# Reading a nanobody interface with a LytTR family regulator

The starting design is a 126-residue nanobody that sits against a LytTR family transcriptional regulator from Parabacteroides, mainly through its CDR3 loop.

Target sequence, possibly one domain of the protein: MEILILKENSFVCSHKGGLVTFSYEDLVSIECEKPLIRLRLNEMTISIKTTLCNIENHLDVFFVRVNRQVIVNMKYAIQIISNPKEDRIQLKNGLEYKISERKKRNVRLSFLQYV

Starting nanobody: QVQLVESGGGPVEAGGSLRLSCAASGRTLDEYITAWFRQAPGKEREFLSVLTGDGTPVSIADSVKGRFTMSRDPAKITVYLQMNGLKPEDTAVYYCAAVPDTKVIRASRPSDYDDWGQGTQVTVSS

Predicted starting complex, target first:
Amino acid sequence: MEILILKENSFVCSHKGGLVTFSYEDLVSIECEKPLIRLRLNEMTISIKTTLCNIENHLDVFFVRVNRQVIVNMKYAIQIISNPKEDRIQLKNGLEYKISERKKRNVRLSFLQYV
Amino acid sequence: QVQLVESGGGPVEAGGSLRLSCAASGRTLDEYITAWFRQAPGKEREFLSVLTGDGTPVSIADSVKGRFTMSRDPAKITVYLQMNGLKPEDTAVYYCAAVPDTKVIRASRPSDYDDWGQGTQVTVSS
Repeated sequence: MEILILKENSFVCSHKGGLVTFSYEDLVSIECEKPLIRLRLNEMTISIKTTLCNIENHLDVFFVRVNRQVIVNMKYAIQIISNPKEDRIQLKNGLEYKISERKKRNVRLSFLQYV
Repeated sequence: QVQLVESGGGPVEAGGSLRLSCAASGRTLDEYITAWFRQAPGKEREFLSVLTGDGTPVSIADSVKGRFTMSRDPAKITVYLQMNGLKPEDTAVYYCAAVPDTKVIRASRPSDYDDWGQGTQVTVSS
């Protein structure tokens, strides 16, 4: 059994054969790793068998899709790095992700609103 | 897909207790997330409690915490809501709901649940 239930301020998910609860404050980014998604927390990563599409519609608006493979918690964003070849978003935990051309405008608007 | 029927509602005096039942047909509930909601007149449906397919309660609303308990029978076809210390503000239609446990859901969001009972009325008098 593999469970992901979203609550008001936390989520309950399957981890190492049991159920665990984590605060949304700890969720930094979500990455696609077919057939799994990878929930990146500050100190650990949890993998769950589902898709970015399945979880995206259930997340708060400050979780923003930056490319086909990644959703970012904008509250962890530090800056958008723009250069002629690509944009990237830099997070407080040191991670960086490419921003796809299709997502560029929405990511920039979300950054101005929540960072 | 599962068919659900609530029962056990009715009039009750303030401070009293009721146990609501939600009986499943066609399938057992061991592969479903199940929940109780209620709807008072003129209000939106309010989340109360949610239980996993293996029978573990994982959330309960603050408004009923300590008074209401969700459980399931050993045959896995009936979920219960034990309601103690009932107050007039608990007056509502009570619904059970289910969704396959393979779905990602928000516990408190009614639209994330696939199957609903018709509801049972609880009326708490002073």

All structures and binding changes here are computed from predicted interfaces, not measured. Numbering is sequential along each chain, without an antibody scheme, and residues belong to the binder unless marked as the target's.

In CDR3, Ile105 and Ala107 form backbone-to-backbone hydrogen bonds with target Leu6, in a strand. Val104 rests against target Leu4, Thr50 and Ile55, and Arg106 forms a salt bridge with target Asp60. On a target helix, Arg109 hydrogen-bonds to the backbone of target Asn57, and Asp112 to target His58. Ile33 in CDR1 meets target Ile5. From CDR2, Thr52 touches target Ile3, while Val58 and Ser59 meet target Lys7.

Each mutant is made from the template, meaning the best design so far, and compared with it.

## S59D, K103I, R109S, D112T

Q: What does S59D in CDR2 do alongside K103I, R109S and D112T in CDR3?

A: Predicted affinity falls. Serine and threonine may be too short to keep the hydrogen bonds that Arg109 and Asp112 make to the target helix, but the mutant has no reliable pose to confirm this.

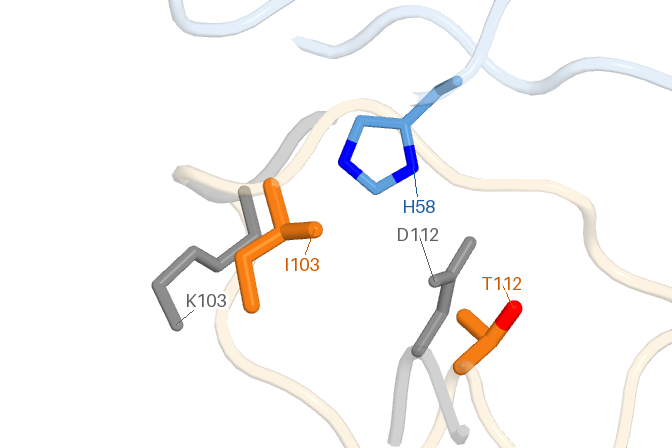
K103I and D112T near target His58, with old side chains gray, new ones orange and target residues blue. Each close-up shows one of several predicted models, with close polar atoms joined by dashes; the text follows the consensus of the predictions, so the two can differ.

## V104Q, I105F, R106Q, R109Q

Q: How does CDR3 respond to V104Q, I105F, R106Q and R109Q?

A: With a predicted loss. No dependable pose emerges. Glutamine brings a polar amide into Val104's largely hydrophobic surroundings and lacks the charge for Arg106's salt bridge; either could matter.

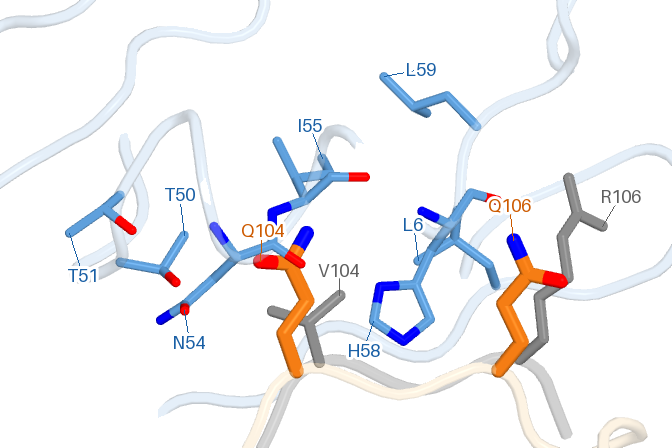
R106Q and V104Q overlaid on the template's pose, near target Leu6, Thr50 and His58.

## A107F, D112H

Q: What if A107F and D112H put two rings into CDR3?

A: Predicted affinity is lower. Phenylalanine might crowd the backbone pairing with target Leu6, or histidine might lose aspartate's bond to target His58. The new contacts are uncertain.

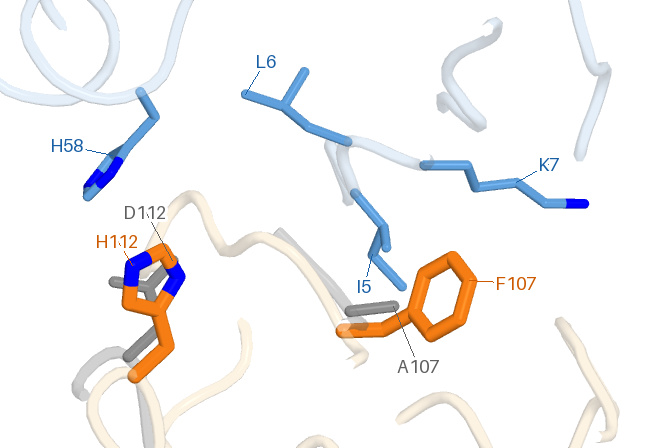
A107F and D112H with target Leu6, Lys7 and His58.

## V58Q, S59E, A107W, D112T

Q: What follows from V58Q and S59E in CDR2, with A107W and D112T in CDR3?

A: Predicted affinity decreases. Glutamate could in principle attract target Lys7, which Ser59 touches, but the other replacements all alter hydrogen-bonding residues. Without a trustworthy pose, the cause stays open.

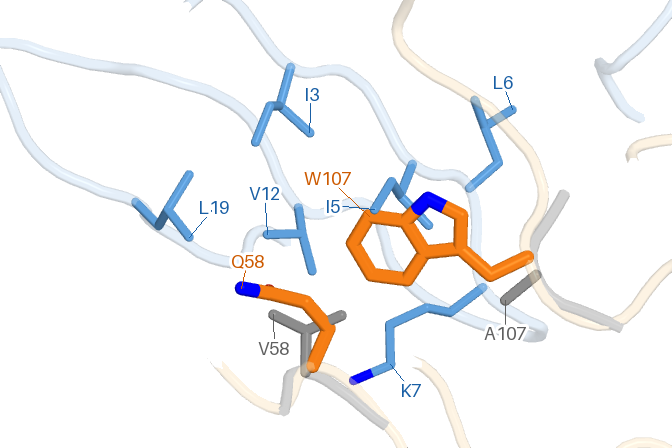
V58Q and A107W overlaid on the template's pose, near target Ile5, Leu6 and Lys7.

## S59F, V104P, R106I, R109S

Q: Where do S59F, V104P, R106I and R109S lead?

A: To a predicted loss. The mutant cannot be placed confidently. Proline may distort the backbone through which Val104 bonds to target His58, and isoleucine cannot replace Arg106's pairing with target Asp60.

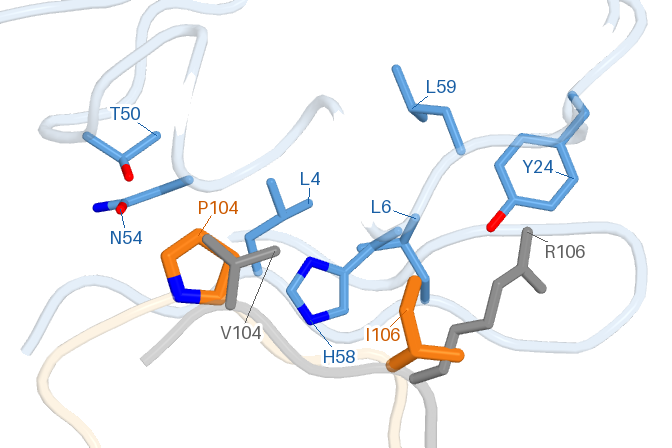
R106I and V104P overlaid on the template's pose, near target Leu4, Leu6 and His58.

## R106S, D112L

Q: What happens when R106S and D112L remove two CDR3 charges?

A: Predicted affinity falls. Serine cannot form a salt bridge with target Asp60, and leucine's side chain cannot hydrogen-bond to target His58. Both are plausible costs, though the pose is unresolved.

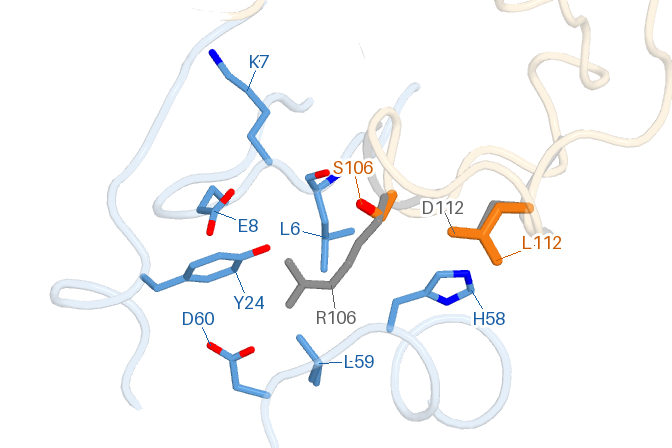
R106S and D112L overlaid on the template's pose, near target Leu6, His58 and Asp60.

## T52V, D54T, I105L

Q: How about T52V and D54T in CDR2, with I105L in CDR3?

A: Predicted affinity is about the same, so the starting design remains the template. Val52 keeps target Ile3 and adds target Leu19, Leu105 preserves isoleucine's contacts, and position 54 still makes no lasting contact. Arg106, however, loses its packing against target Leu6 and its bond to target Lys7's backbone, perhaps offsetting the added contact.

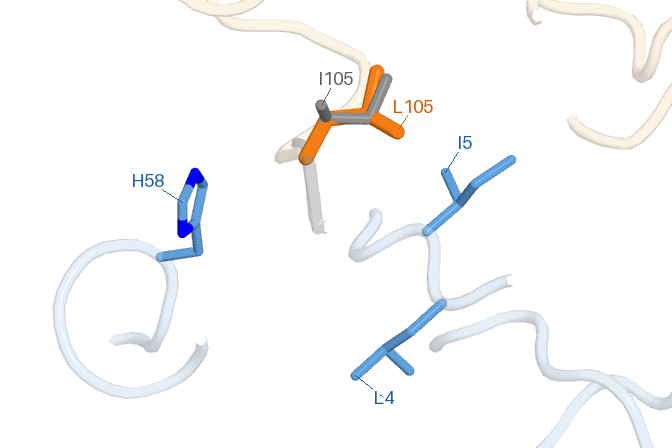
I105L with target Leu4, Ile5 and His58.

## D101F, R106W, R109Y

Q: What comes of trading CDR3 charges for aromatics with D101F, R106W and R109Y?

A: Predicted affinity is lower. Asp101 only grazes the target's first residues, whereas both arginines make hydrogen bonds, so their removal seems the likelier cost. No convincing pose shows where the rings go.

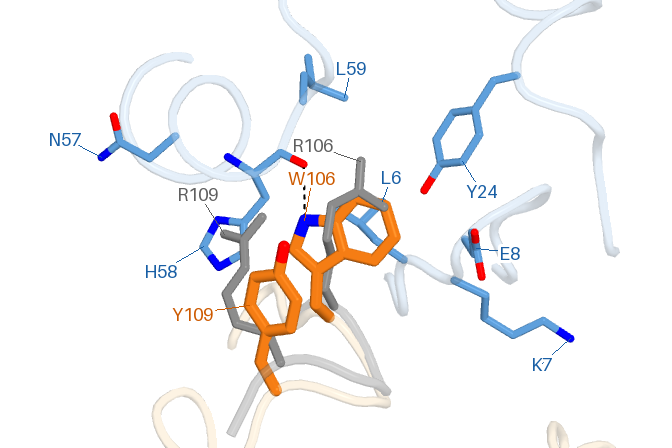
R106W and R109Y with target Leu6, Asn57 and His58.

## I33L

Q: Does shifting a side-chain branch in CDR1, with I33L, make a difference?

A: Predicted affinity rises, and this mutant becomes the template. Leucine meets target Ile5 as isoleucine does, and Val58 now also reaches that residue. The different shape probably lets the neighbouring hydrophobic groups settle together.

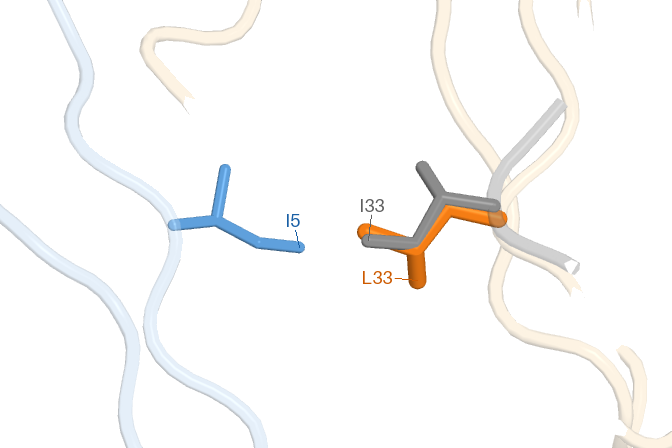
I33L beside target Ile5.

## V104I

Q: What does one extra carbon in CDR3, from V104I, do?

A: Predicted affinity decreases. In the template, Val104 nestles among target Leu4, Thr50, Asn54, Ile55 and His58. The mutant has no reliable pose, but a loss from so small a replacement suggests a pocket with little spare room.

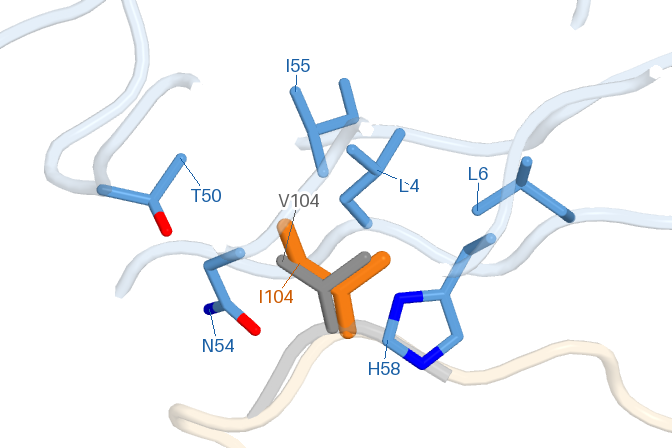
V104I among target Leu4, Thr50, Ile55 and His58.

## L33V, T52L, V104F

Q: How does one hydrophobic replacement in each loop fare: L33V, T52L and V104F?

A: The predicted loss is large. Phenylalanine may overfill Val104's pocket, while the shorter Val33 may pull away from target Ile5. The pose is uncertain, and the replacements cannot be judged separately.

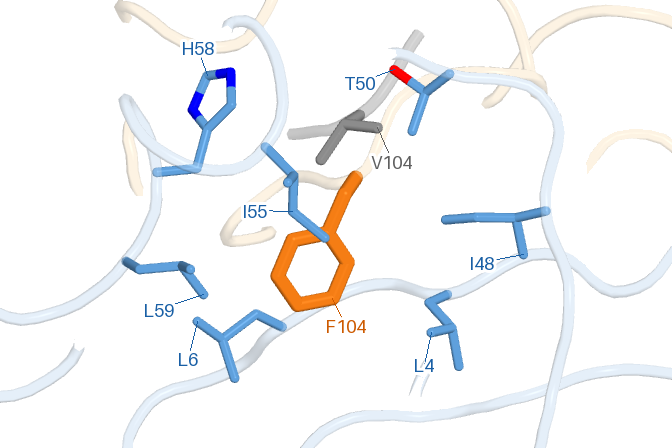
V104F among target Leu4, Thr50, Ile55 and His58.

## V104T, R109L

Q: What about V104T and R109L, both in CDR3?

A: Predicted affinity falls sharply. Arg109 only brushes the target helix in this template, so suspicion rests on threonine, which has valine's shape but would bury a hydroxyl. No dependable pose backs that inference, and R109L may contribute.

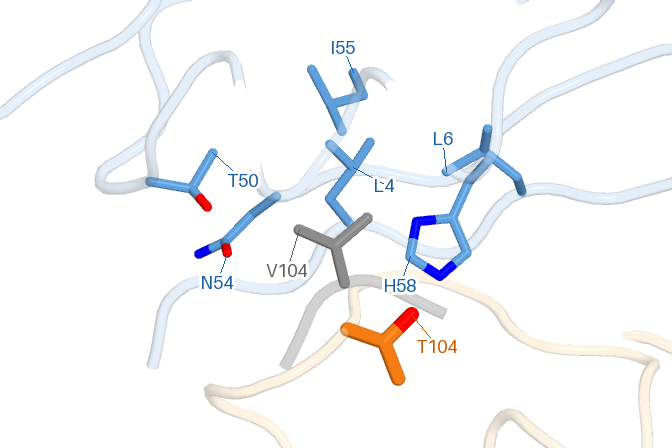
V104T overlaid on the template's pose, among target Leu4, Thr50 and Ile55.

## T52I, R109W

Q: What do T52I in CDR2 and R109W in CDR3 bring?

A: A predicted gain, and both enter the template. Ile52 spans target Ile3 and Leu19, where threonine meets only the former. Trp109 lies against target His58, which arginine merely skims. Together these seem to outweigh the packing lost by Thr56, Val58 and Val104 against target Leu19, Ile5 and His58, respectively.

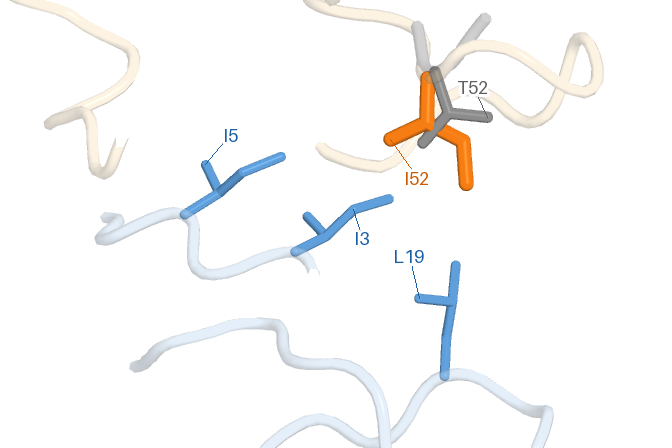
T52I with target Ile3, Ile5 and Leu19.

## D101E, R106H, A107F

Q: How do D101E, R106H and A107F combine in CDR3?

A: Predicted affinity is lower. Glu101 gains packing against target Met1 and Ile3, and Phe107 against target Lys7 and Glu8. His106 touches target Leu6 and Lys7, but lacks arginine's salt bridge to target Asp60 and its bond to target His58's backbone. The extra packing may not repay those polar losses.

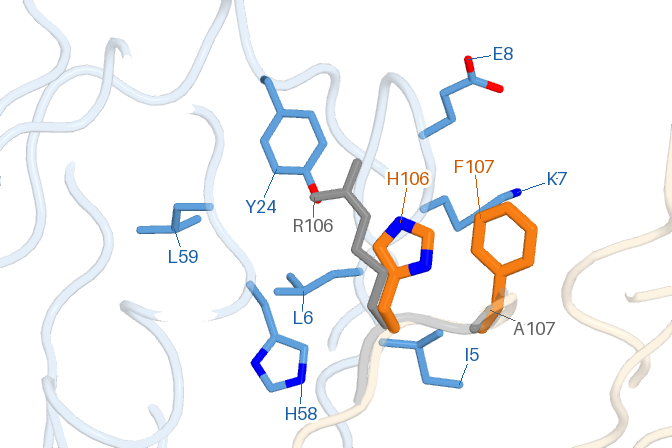
R106H and A107F with target Leu6, Lys7, Glu8 and His58.

## L33I, V58L

Q: What if L33I restores the original CDR1 while V58L lengthens a CDR2 side chain?

A: Predicted affinity decreases steeply. Val58 touches target Val12 and bonds through its backbone to target Lys7, an arrangement leucine might crowd. L33I also undoes an earlier gain. With no credible pose, their shares are unknown.

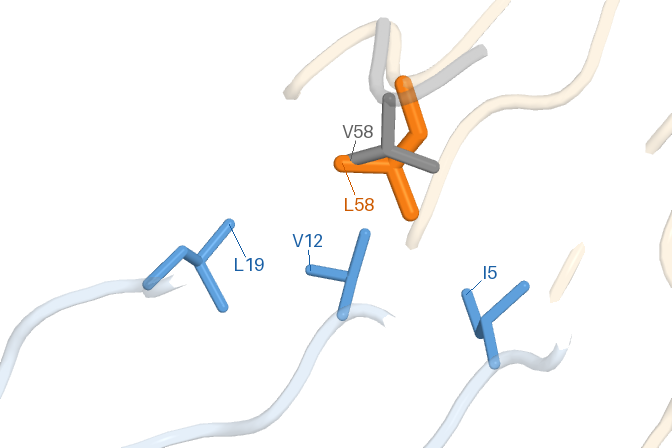
V58L with target Ile5, Val12 and Leu19.

## L33I, P57V, A107V

Q: And if L33I comes with P57V in CDR2 and A107V in CDR3?

A: Predicted affinity increases, and all three are carried forward. Val107 keeps the backbone pairing with target Leu6 and adds packing against target Lys7. Ile33 still meets target Ile5, and position 57 has no steady contact before or after. Val107 offers the visible explanation, though removing proline could also relax CDR2.

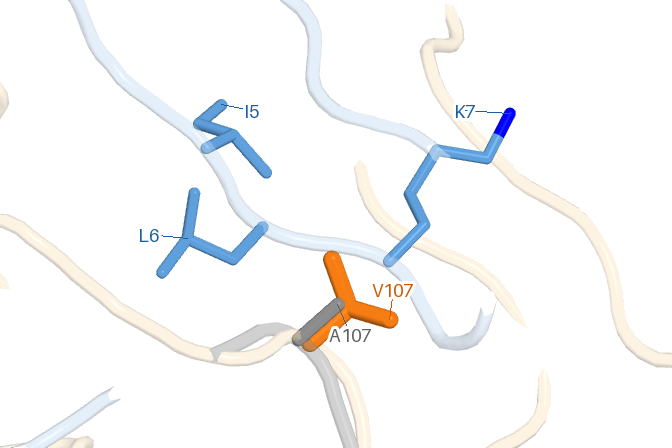
A107V with target Ile5, Leu6 and Lys7.

## E31R, D54Q, T102G, R106K

Q: What results from E31R, D54Q, T102G and R106K, spread over all three loops?

A: Predicted affinity is higher, making this the template. The contacts do not explain why. Lys106 keeps target Leu6 but gives up arginine's packing against target His58 and its bonds to the backbones of target Glu8 and His58. Gln54 just brushes target Leu19, Gly102 grazes target Met1 and Glu2, and Arg31 makes no lasting contact.

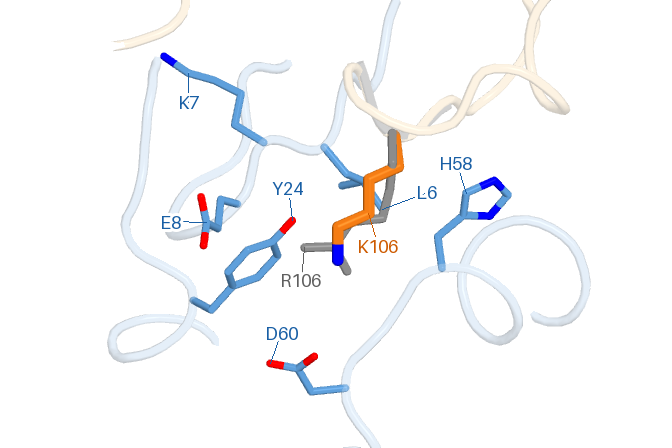
R106K with target Leu6, Glu8, His58 and Asp60.

## I52T, V58I, K106R, W109R

Q: What happens when I52T, K106R and W109R restore starting residues, alongside V58I?

A: Predicted affinity is far lower. Arg106 forms the salt bridge with target Asp60, Arg109 bonds to target Asn57's backbone, and Ile58 shifts its packing from target Val12 to target Ile5. Meanwhile, Thr52 loses target Leu19 and scarcely meets target Ile3, and tryptophan no longer covers target His58. The restored polar bonds apparently cannot make up for that lost packing.

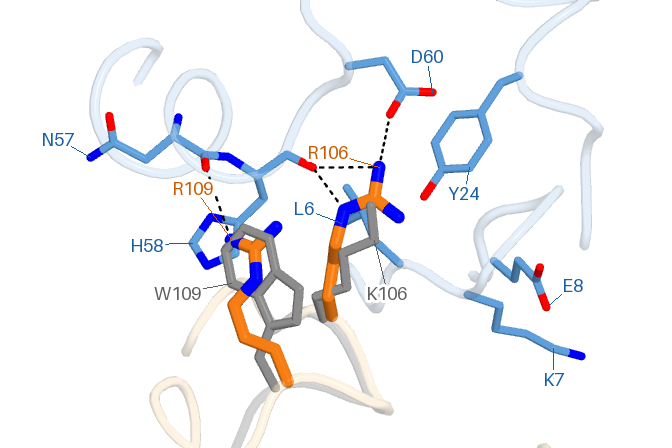
K106R and W109R with target Leu6, Asn57, His58 and Asp60.

## The resulting design

The best design carries E31R, T52I, D54Q, P57V, T102G, R106K, A107V and R109W, and its predicted affinity is far higher than the starting design's.

Final sequence: QVQLVESGGGPVEAGGSLRLSCAASGRTLDRYITAWFRQAPGKEREFLSVLIGQGTVVSIADSVKGRFTMSRDPAKITVYLQMNGLKPEDTAVYYCAAVPDGKVIKVSWPSDYDDWGQGTQVTVSS

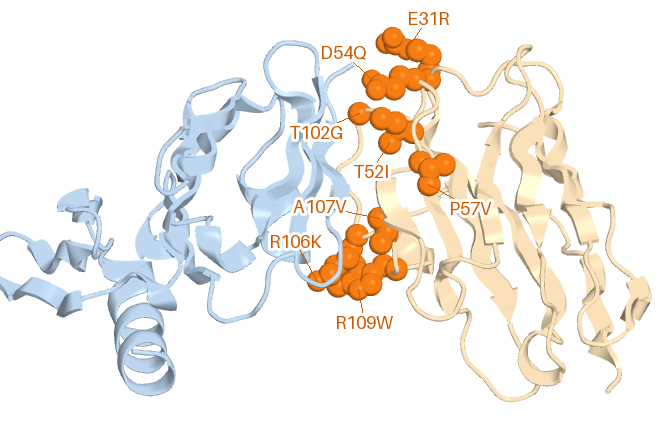
The final complex, with the target pale blue, the binder pale orange and side chains that differ from the start as orange spheres.

## What this target wants

The predictions favor a CDR3 whose backbone pairs with target Leu6 through positions 105 and 107, with an aliphatic side chain at 105 against target Ile5. They favor valine at 104, between the target's strand and helix: even isoleucine alone brings a predicted loss.

The other preferences come mostly from combined replacements and are less certain. They point to leucine or isoleucine at 33 against target Ile5, isoleucine at 52 across target Ile3 and Leu19, valines at 58 and 107 beside target Lys7, and Trp109 with Asp112 at target His58. Position 106 suits a long, positive side chain, although its salt bridge appears dispensable.

The predictions argue against larger or polar residues at 58 and 104, aromatics at 107, and removing the charge at 106 or 112.